# Tuning a nanobody against the small subunit of exodeoxyribonuclease VII

The target was the exodeoxyribonuclease VII small subunit from Gammaproteobacteria.

Target sequence: MSRDTYEANIAFIEQTVKRLERNEVSIDELETLAREFADARKFCADRLTRIESVVQATLGAEEDQSGERT

Starting nanobody, numbered sequentially rather than by an antibody scheme: ELQLVESGGGLVQAGGSLTVSCAASGRTFGIFIMGWSRQAPGKERELVAGIQSDGSTKYADSVKGRFTISRDNAKNTLYLQMNSLKPEDTAMYYCAALQLLRYATGDVELSLYWGQGTQVTVSG

All structures and binding effects described here came from computational prediction, not from laboratory measurement.

## 1. Positions 33, 108 and 110

The first variant changed the nanobody's I to R at position 33 in CDR1, along with V to Q at position 108 and L to V at position 110 in CDR3. I33 had rested against target V25 and L30. V108 had touched target F37 and hydrogen-bonded through its backbone to target R41, while L110 had lain among target L20, L33 and F37.

Predicted binding was far weaker, and the starting design remained the baseline. The variant could not be placed reliably on the target. Adding charge and polarity to a greasy surface while trimming a leucine probably spoiled the packing, though no single substitution could be blamed.

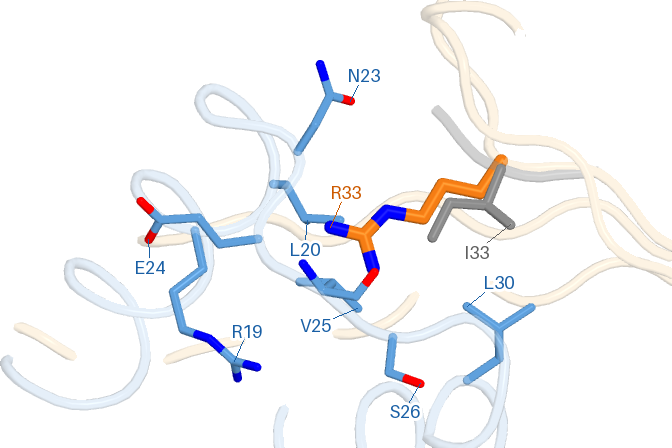
I to R at position 33, overlaid on the baseline pose near target V25 and L30, with the old side chain gray, the new one orange and target residues blue. Dashes in these pictures mark polar contacts in a single prediction; the text goes by what most predictions agree on, which may be fewer bonds.

## 2. Phenylalanine at position 100

This variant changed L to F at position 100, where the CDR3 leucine had nestled against V17 and L20 on a target helix.

The substitution was computed to be unfavorable. F100 reached the same residues, but in CDR2, S53 and D54 lost their contacts with target N23. The ring may have nudged the nanobody enough to loosen its hold on the target's loop.

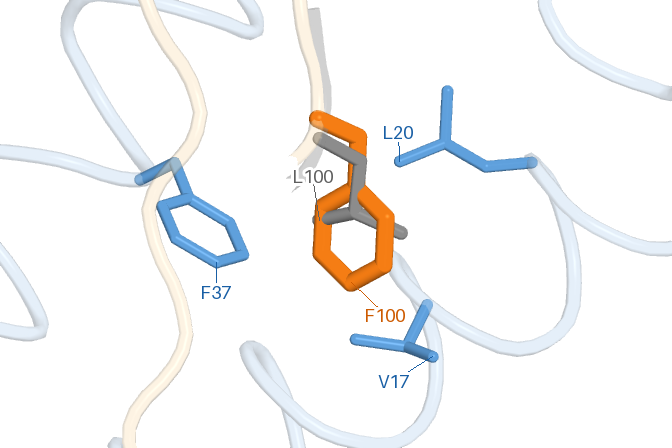
L to F at position 100, beside target V17, L20 and F37.

## 3. Valine at position 100

Next came L to V at position 100, again replacing the leucine that met target V17 and L20.

The modelled interaction got much weaker, and no dependable binding arrangement emerged. Valine is shorter and branches next to the backbone, so it probably fell short of the helix. Together with the phenylalanine result, this suggested that the site selected for shape as well as hydrophobicity.

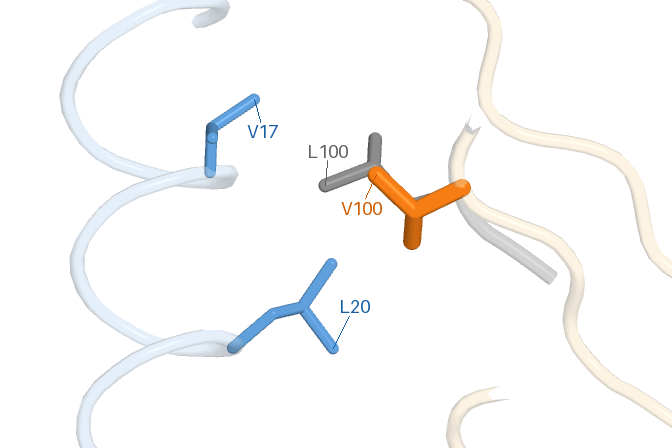
L to V at position 100, with target V17 and L20.

## 4. Position 98

Nearby in CDR3, L to I at position 98 altered a side chain that had leaned on target L30.

The variant underperformed in silico, and its placement on the target was uncertain. Leucine and isoleucine are the same size, so moving the branch toward the backbone may have disturbed either the fit or the shape of CDR3.

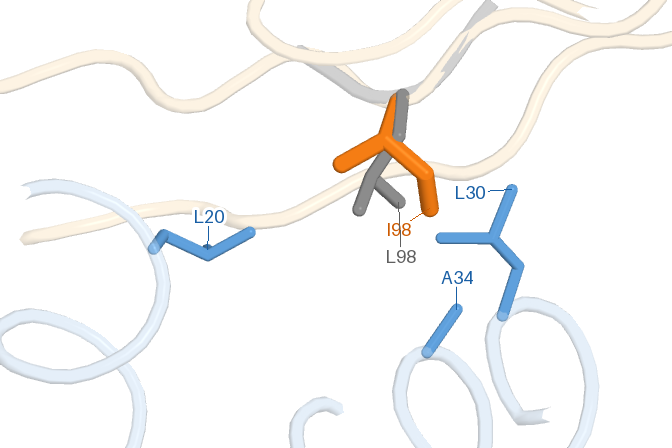
L to I at position 98, near target L20, L30 and A34.

## 5. Positions 53, 98 and 100

This variant combined S to Y at position 53, L to E at position 98 and L to F at position 100. S53 had hydrogen-bonded to target N23, L98 had touched target L30, and L100 had covered target V17 and L20.

The set was predicted to impair binding severely and yielded no trustworthy complex. F100 had already been unfavorable alone. A carboxylate on a hydrophobic patch and the removal of serine's small hydrogen-bonding side chain plausibly added to the cost.

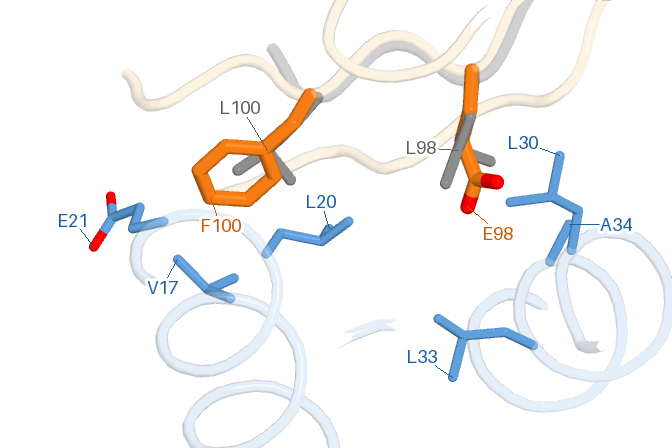
L to F at position 100 and L to E at position 98, overlaid on the baseline pose near target V17, L20 and L30.

## 6. Position 32

In CDR1, F to R at position 32 replaced a ring that had lain against target L20 and E21.

Predicted binding was stronger, and this variant became the baseline. R32 stayed against target L20 and added a hydrogen bond to its backbone. Elsewhere, Q52 and D54 gained hydrogen bonds to target N23, and V108 reached target V17. Arginine probably suited this end of the helix because its long stem could pack while its tip donated to a carbonyl.

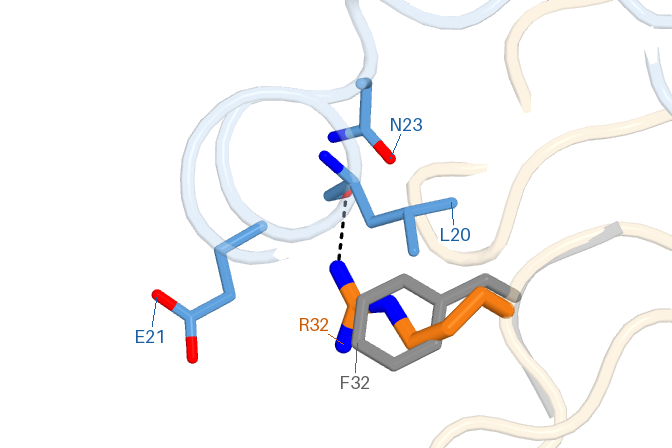
F to R at position 32, alongside target L20, E21 and N23.

## 7. Positions 32, 33 and 52

The substitutions were R to K at position 32, I to V at position 33 and Q to N at position 52. R32 had bonded to the backbone of target L20, and I33 had touched target V25, I27 and L30. Q52, in CDR2, had bonded to the backbone of target N23 and V25.

Predicted binding was essentially unchanged, so the baseline stayed. K32, V33 and N52 kept contact with target L20, L30 and N23, respectively, but the backbone hydrogen bonds vanished, as did the salt bridge from D107 to target R41. The contacts did not explain why these losses cost so little.

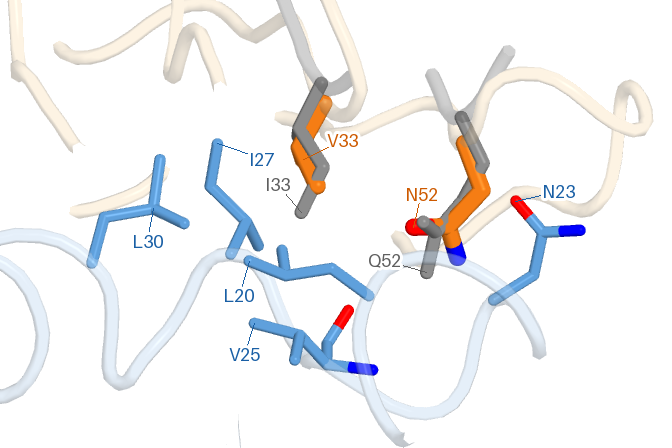
I to V at position 33 and Q to N at position 52, near target N23, V25, I27 and L30.

## 8. Position 54

In CDR2, D to Y at position 54 replaced an aspartate that had sat against target N23 and hydrogen-bonded to it.

The modelled interaction got weaker. Y54 found no lasting partner, Q52 and S53 lost their hydrogen bonds to target N23, and L110 slipped off target L33. A bulky ring seemed to unsettle the small polar cluster around the target's loop.

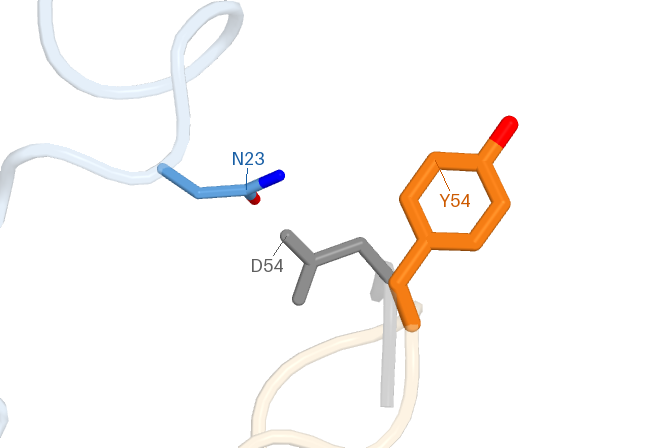
D to Y at position 54, with target N23.

## 9. Positions 34, 50 and 112

This variant carried M to I at position 34, G to V at position 50 and L to W at position 112. M34 in CDR1 and G50 in CDR2 had only grazed target I27, while L112 in CDR3 had rested on target L30 and E31.

The combination was computed to be unfavorable. V50 met target I27 and L30, W112 met target L30 and A34, and I34 made no stable contact. Meanwhile, R32 lost its hydrogen bond to target L20, and I33 left target V25 and I27. The extra bulk may have gained packing at CDR1's expense.

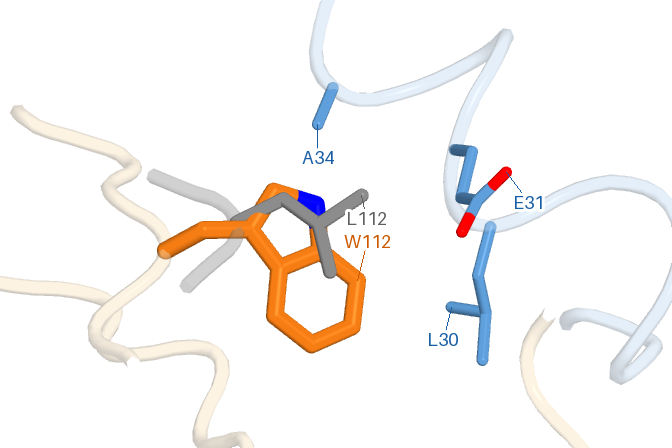
L to W at position 112, beside target L30, E31 and A34.

## 10. Positions 50, 53 and 108

Here G to A at position 50 joined S to R at position 53 and V to Q at position 108. G50 had skimmed target I27, S53 had bonded to target N23, and V108 had touched target V17 and F37 while its backbone bonded to target R41.

The variant underperformed in silico by a wide margin. A50 settled against target I27 and Q108 kept valine's contacts, but R53 had no steady partner. Q52 also lost its bond to target N23, and I33 left target I27. Both the disturbed loop contacts and a polar amide on hydrophobic residues were plausible causes.

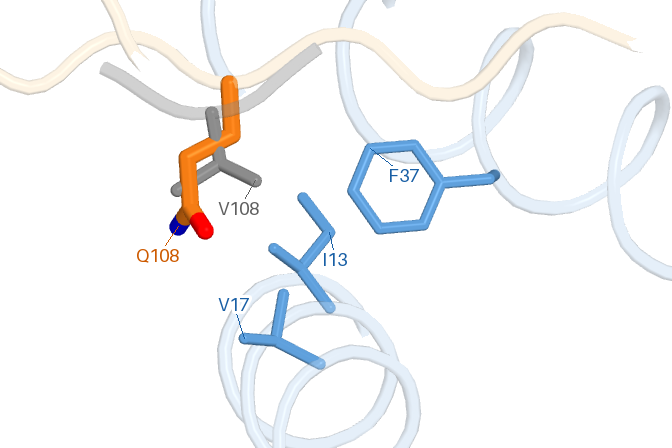
V to Q at position 108, near target I13, V17 and F37.

## 11. Positions 58, 102 and 112

The substitutions were K to N at position 58, R to L at position 102 and L to W at position 112. K58 in CDR2 had made a hydrogen bond to target S26 and a salt bridge to target D28. R102 in CDR3 had paired with target E21, and L112 had touched target L30 and E31.

Predicted binding was much weaker, with no reliable structure to interpret. Lost charge pairs or crowding by tryptophan could have contributed, but their effects could not be separated.

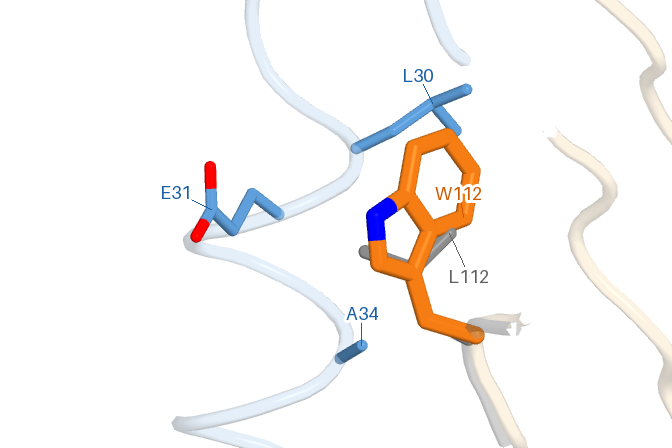
L to W at position 112, shown with target L30, E31 and A34.

## 12. Position 58

K to E at position 58 reversed the charge of the residue that had engaged target S26 and D28.

The substitution was predicted to improve binding and joined R32 in the baseline. E58 gave up the salt bridge but still hydrogen-bonded to target S26, lay against target S26 and I27, and bonded to the latter's backbone. Backbone NH groups are exposed at the start of a helix, so the carboxylate may have capped the one beginning at target I27. That apparently outweighed the lost charge pair, along with I33's contact with target I27 and Q52's bond to target N23.

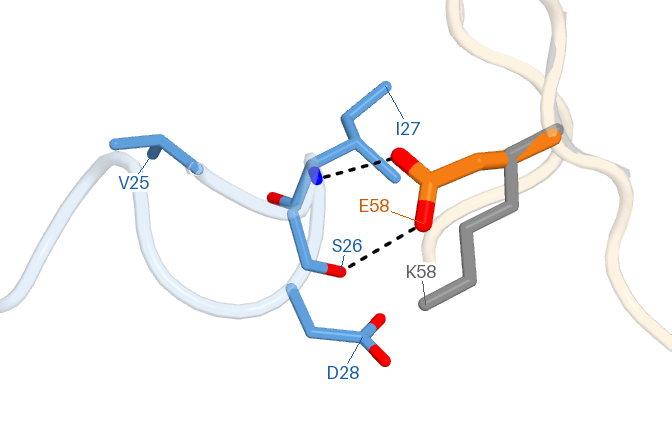
K to E at position 58, next to target S26, I27 and D28.

## 13. Positions 33, 53 and 54

This variant brought I to V at position 33, S to R at position 53 and D to N at position 54. I33 had touched target V25 and L30, while S53 and D54 had hydrogen-bonded to target N23.

The modelled interaction held about level, and the baseline was kept. V33 retained only target L30, and R53 merely brushed target N23. However, N54 bonded to that asparagine through backbone, and Q52 regained its bond there, perhaps offsetting the losses.

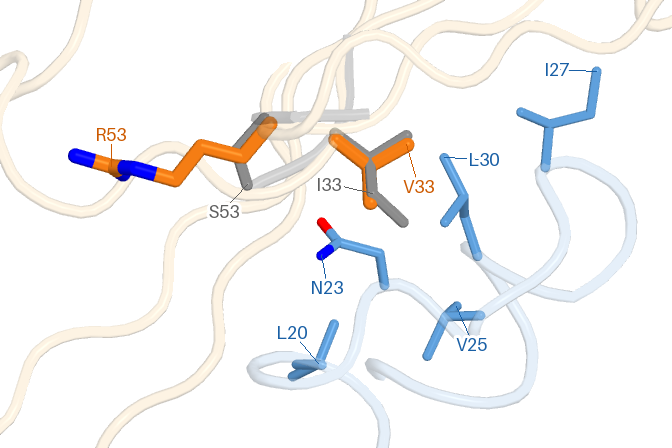
I to V at position 33 and S to R at position 53, near target N23, V25 and L30.

## 14. Positions 35, 58 and 109

The changes were G to S at position 35, E to M at position 58 and E to D at position 109. G35 in CDR1 had lightly touched target I27, as E109 in CDR3 had target F37 and R41. E58 had hydrogen-bonded to target S26 and I27.

Together they were predicted to impair binding. S35 grazed target L30, and salt bridges appeared from D109 to target R41 and from framework R45 to target E31. M58 still touched target I27 but lacked glutamate's hydrogen bonds, a likely though unproven source of the decline.

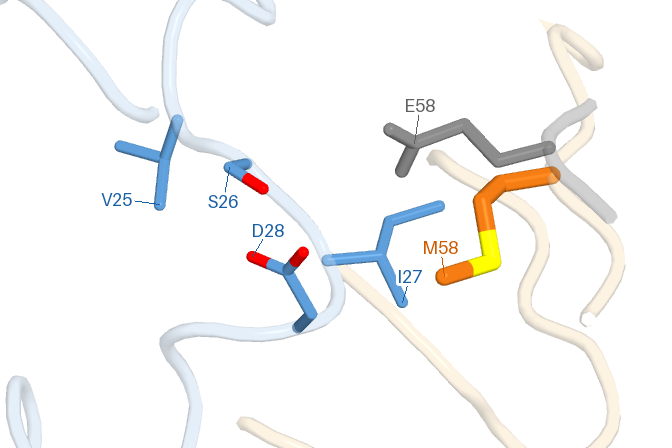
E to M at position 58, beside target S26, I27 and D28.

## 15. Position 29

F to S at position 29 removed a CDR1 ring that had made no consistent contact with the target.

The substitution was computed to be roughly neutral and was not kept. S29 also stayed clear of the target, which probably explained the indifference.

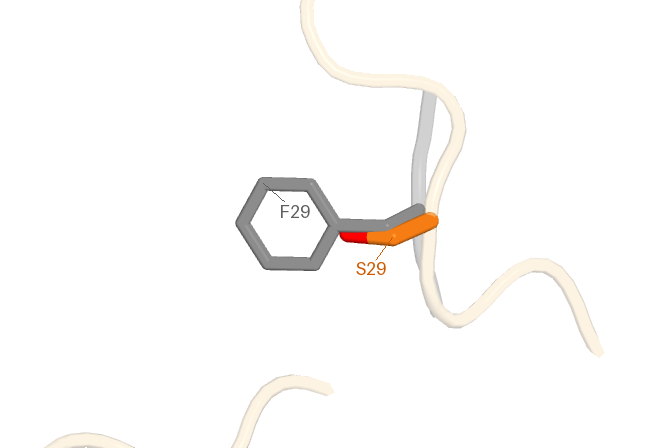
F to S at position 29, with no target residue near enough to draw.

## 16. Positions 54, 101 and 108

This variant combined D to N at position 54, L to T at position 101 and V to P at position 108. D54 had bonded to target N23, L101 in CDR3 had lacked a steady partner, and V108 had engaged target V17, F37 and R41.

It outperformed the baseline in silico, and all three substitutions were kept. P108 preserved valine's contacts, including the backbone hydrogen bond, and also reached target I13. N54 touched target N23 without a hydrogen bond, Q52 regained its bond to that residue's backbone, and T101 stayed off the interface. Proline may have extended the packing and stiffened CDR3, but it was never tested alone.

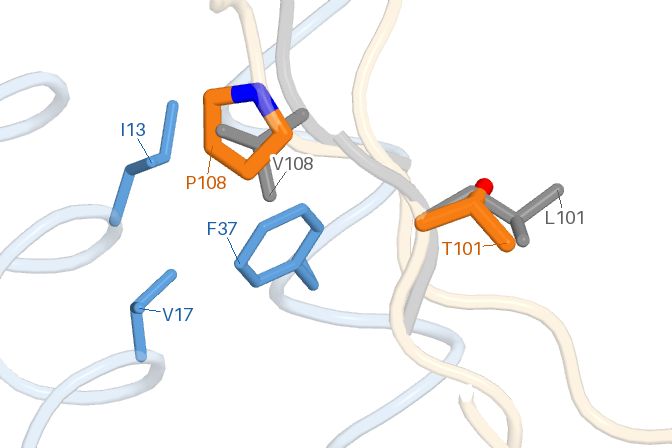
V to P at position 108 and L to T at position 101, with target I13, V17 and F37.

## The resulting design

The best design was variant 16, carrying R32, N54, E58, T101 and P108. Its predicted binding was far stronger than that of the starting nanobody, although confidence in the modelled interface was only moderate.

Final sequence: ELQLVESGGGLVQAGGSLTVSCAASGRTFGIRIMGWSRQAPGKERELVAGIQSNGSTEYADSVKGRFTISRDNAKNTLYLQMNSLKPEDTAMYYCAALQLTRYATGDPELSLYWGQGTQVTVSG

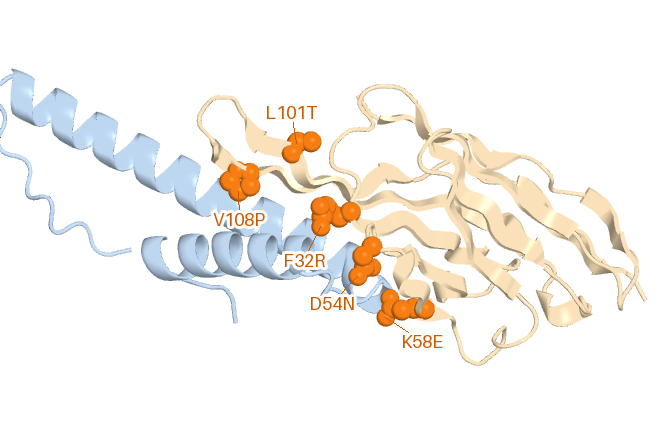
The final complex, with the target pale blue, the nanobody pale orange and side chains that differ from the start as orange spheres.

## What this target wants from a binder

The predictions favored a hydrophobic CDR3 spread over target V17, L20, L30, L33 and F37. Leucines at nanobody positions 98, 100, 110 and 112 carried this core, with the clearest evidence at 98 and 100, where even other hydrophobic residues fared worse. Valine or proline fitted at 108, and isoleucine or valine at 33 in CDR1.

Around the core, the predictions favored side chains able to hydrogen-bond to the target's backbone: arginine at 32, although lysine was tolerated in one combination, and glutamate at 58. Modestly sized polar residues at 52 to 54 suited target N23, with some latitude at each position.

The predictions argued against tyrosine at 54 and, less directly, against tryptophan at 112 or polar side chains in the core, both seen only in combinations. Salt bridges were a poor guide, since a variant that gave one up improved and a variant that added them declined. Close hydrophobic fit, edged with backbone hydrogen bonds, was the better route to stronger predicted binding.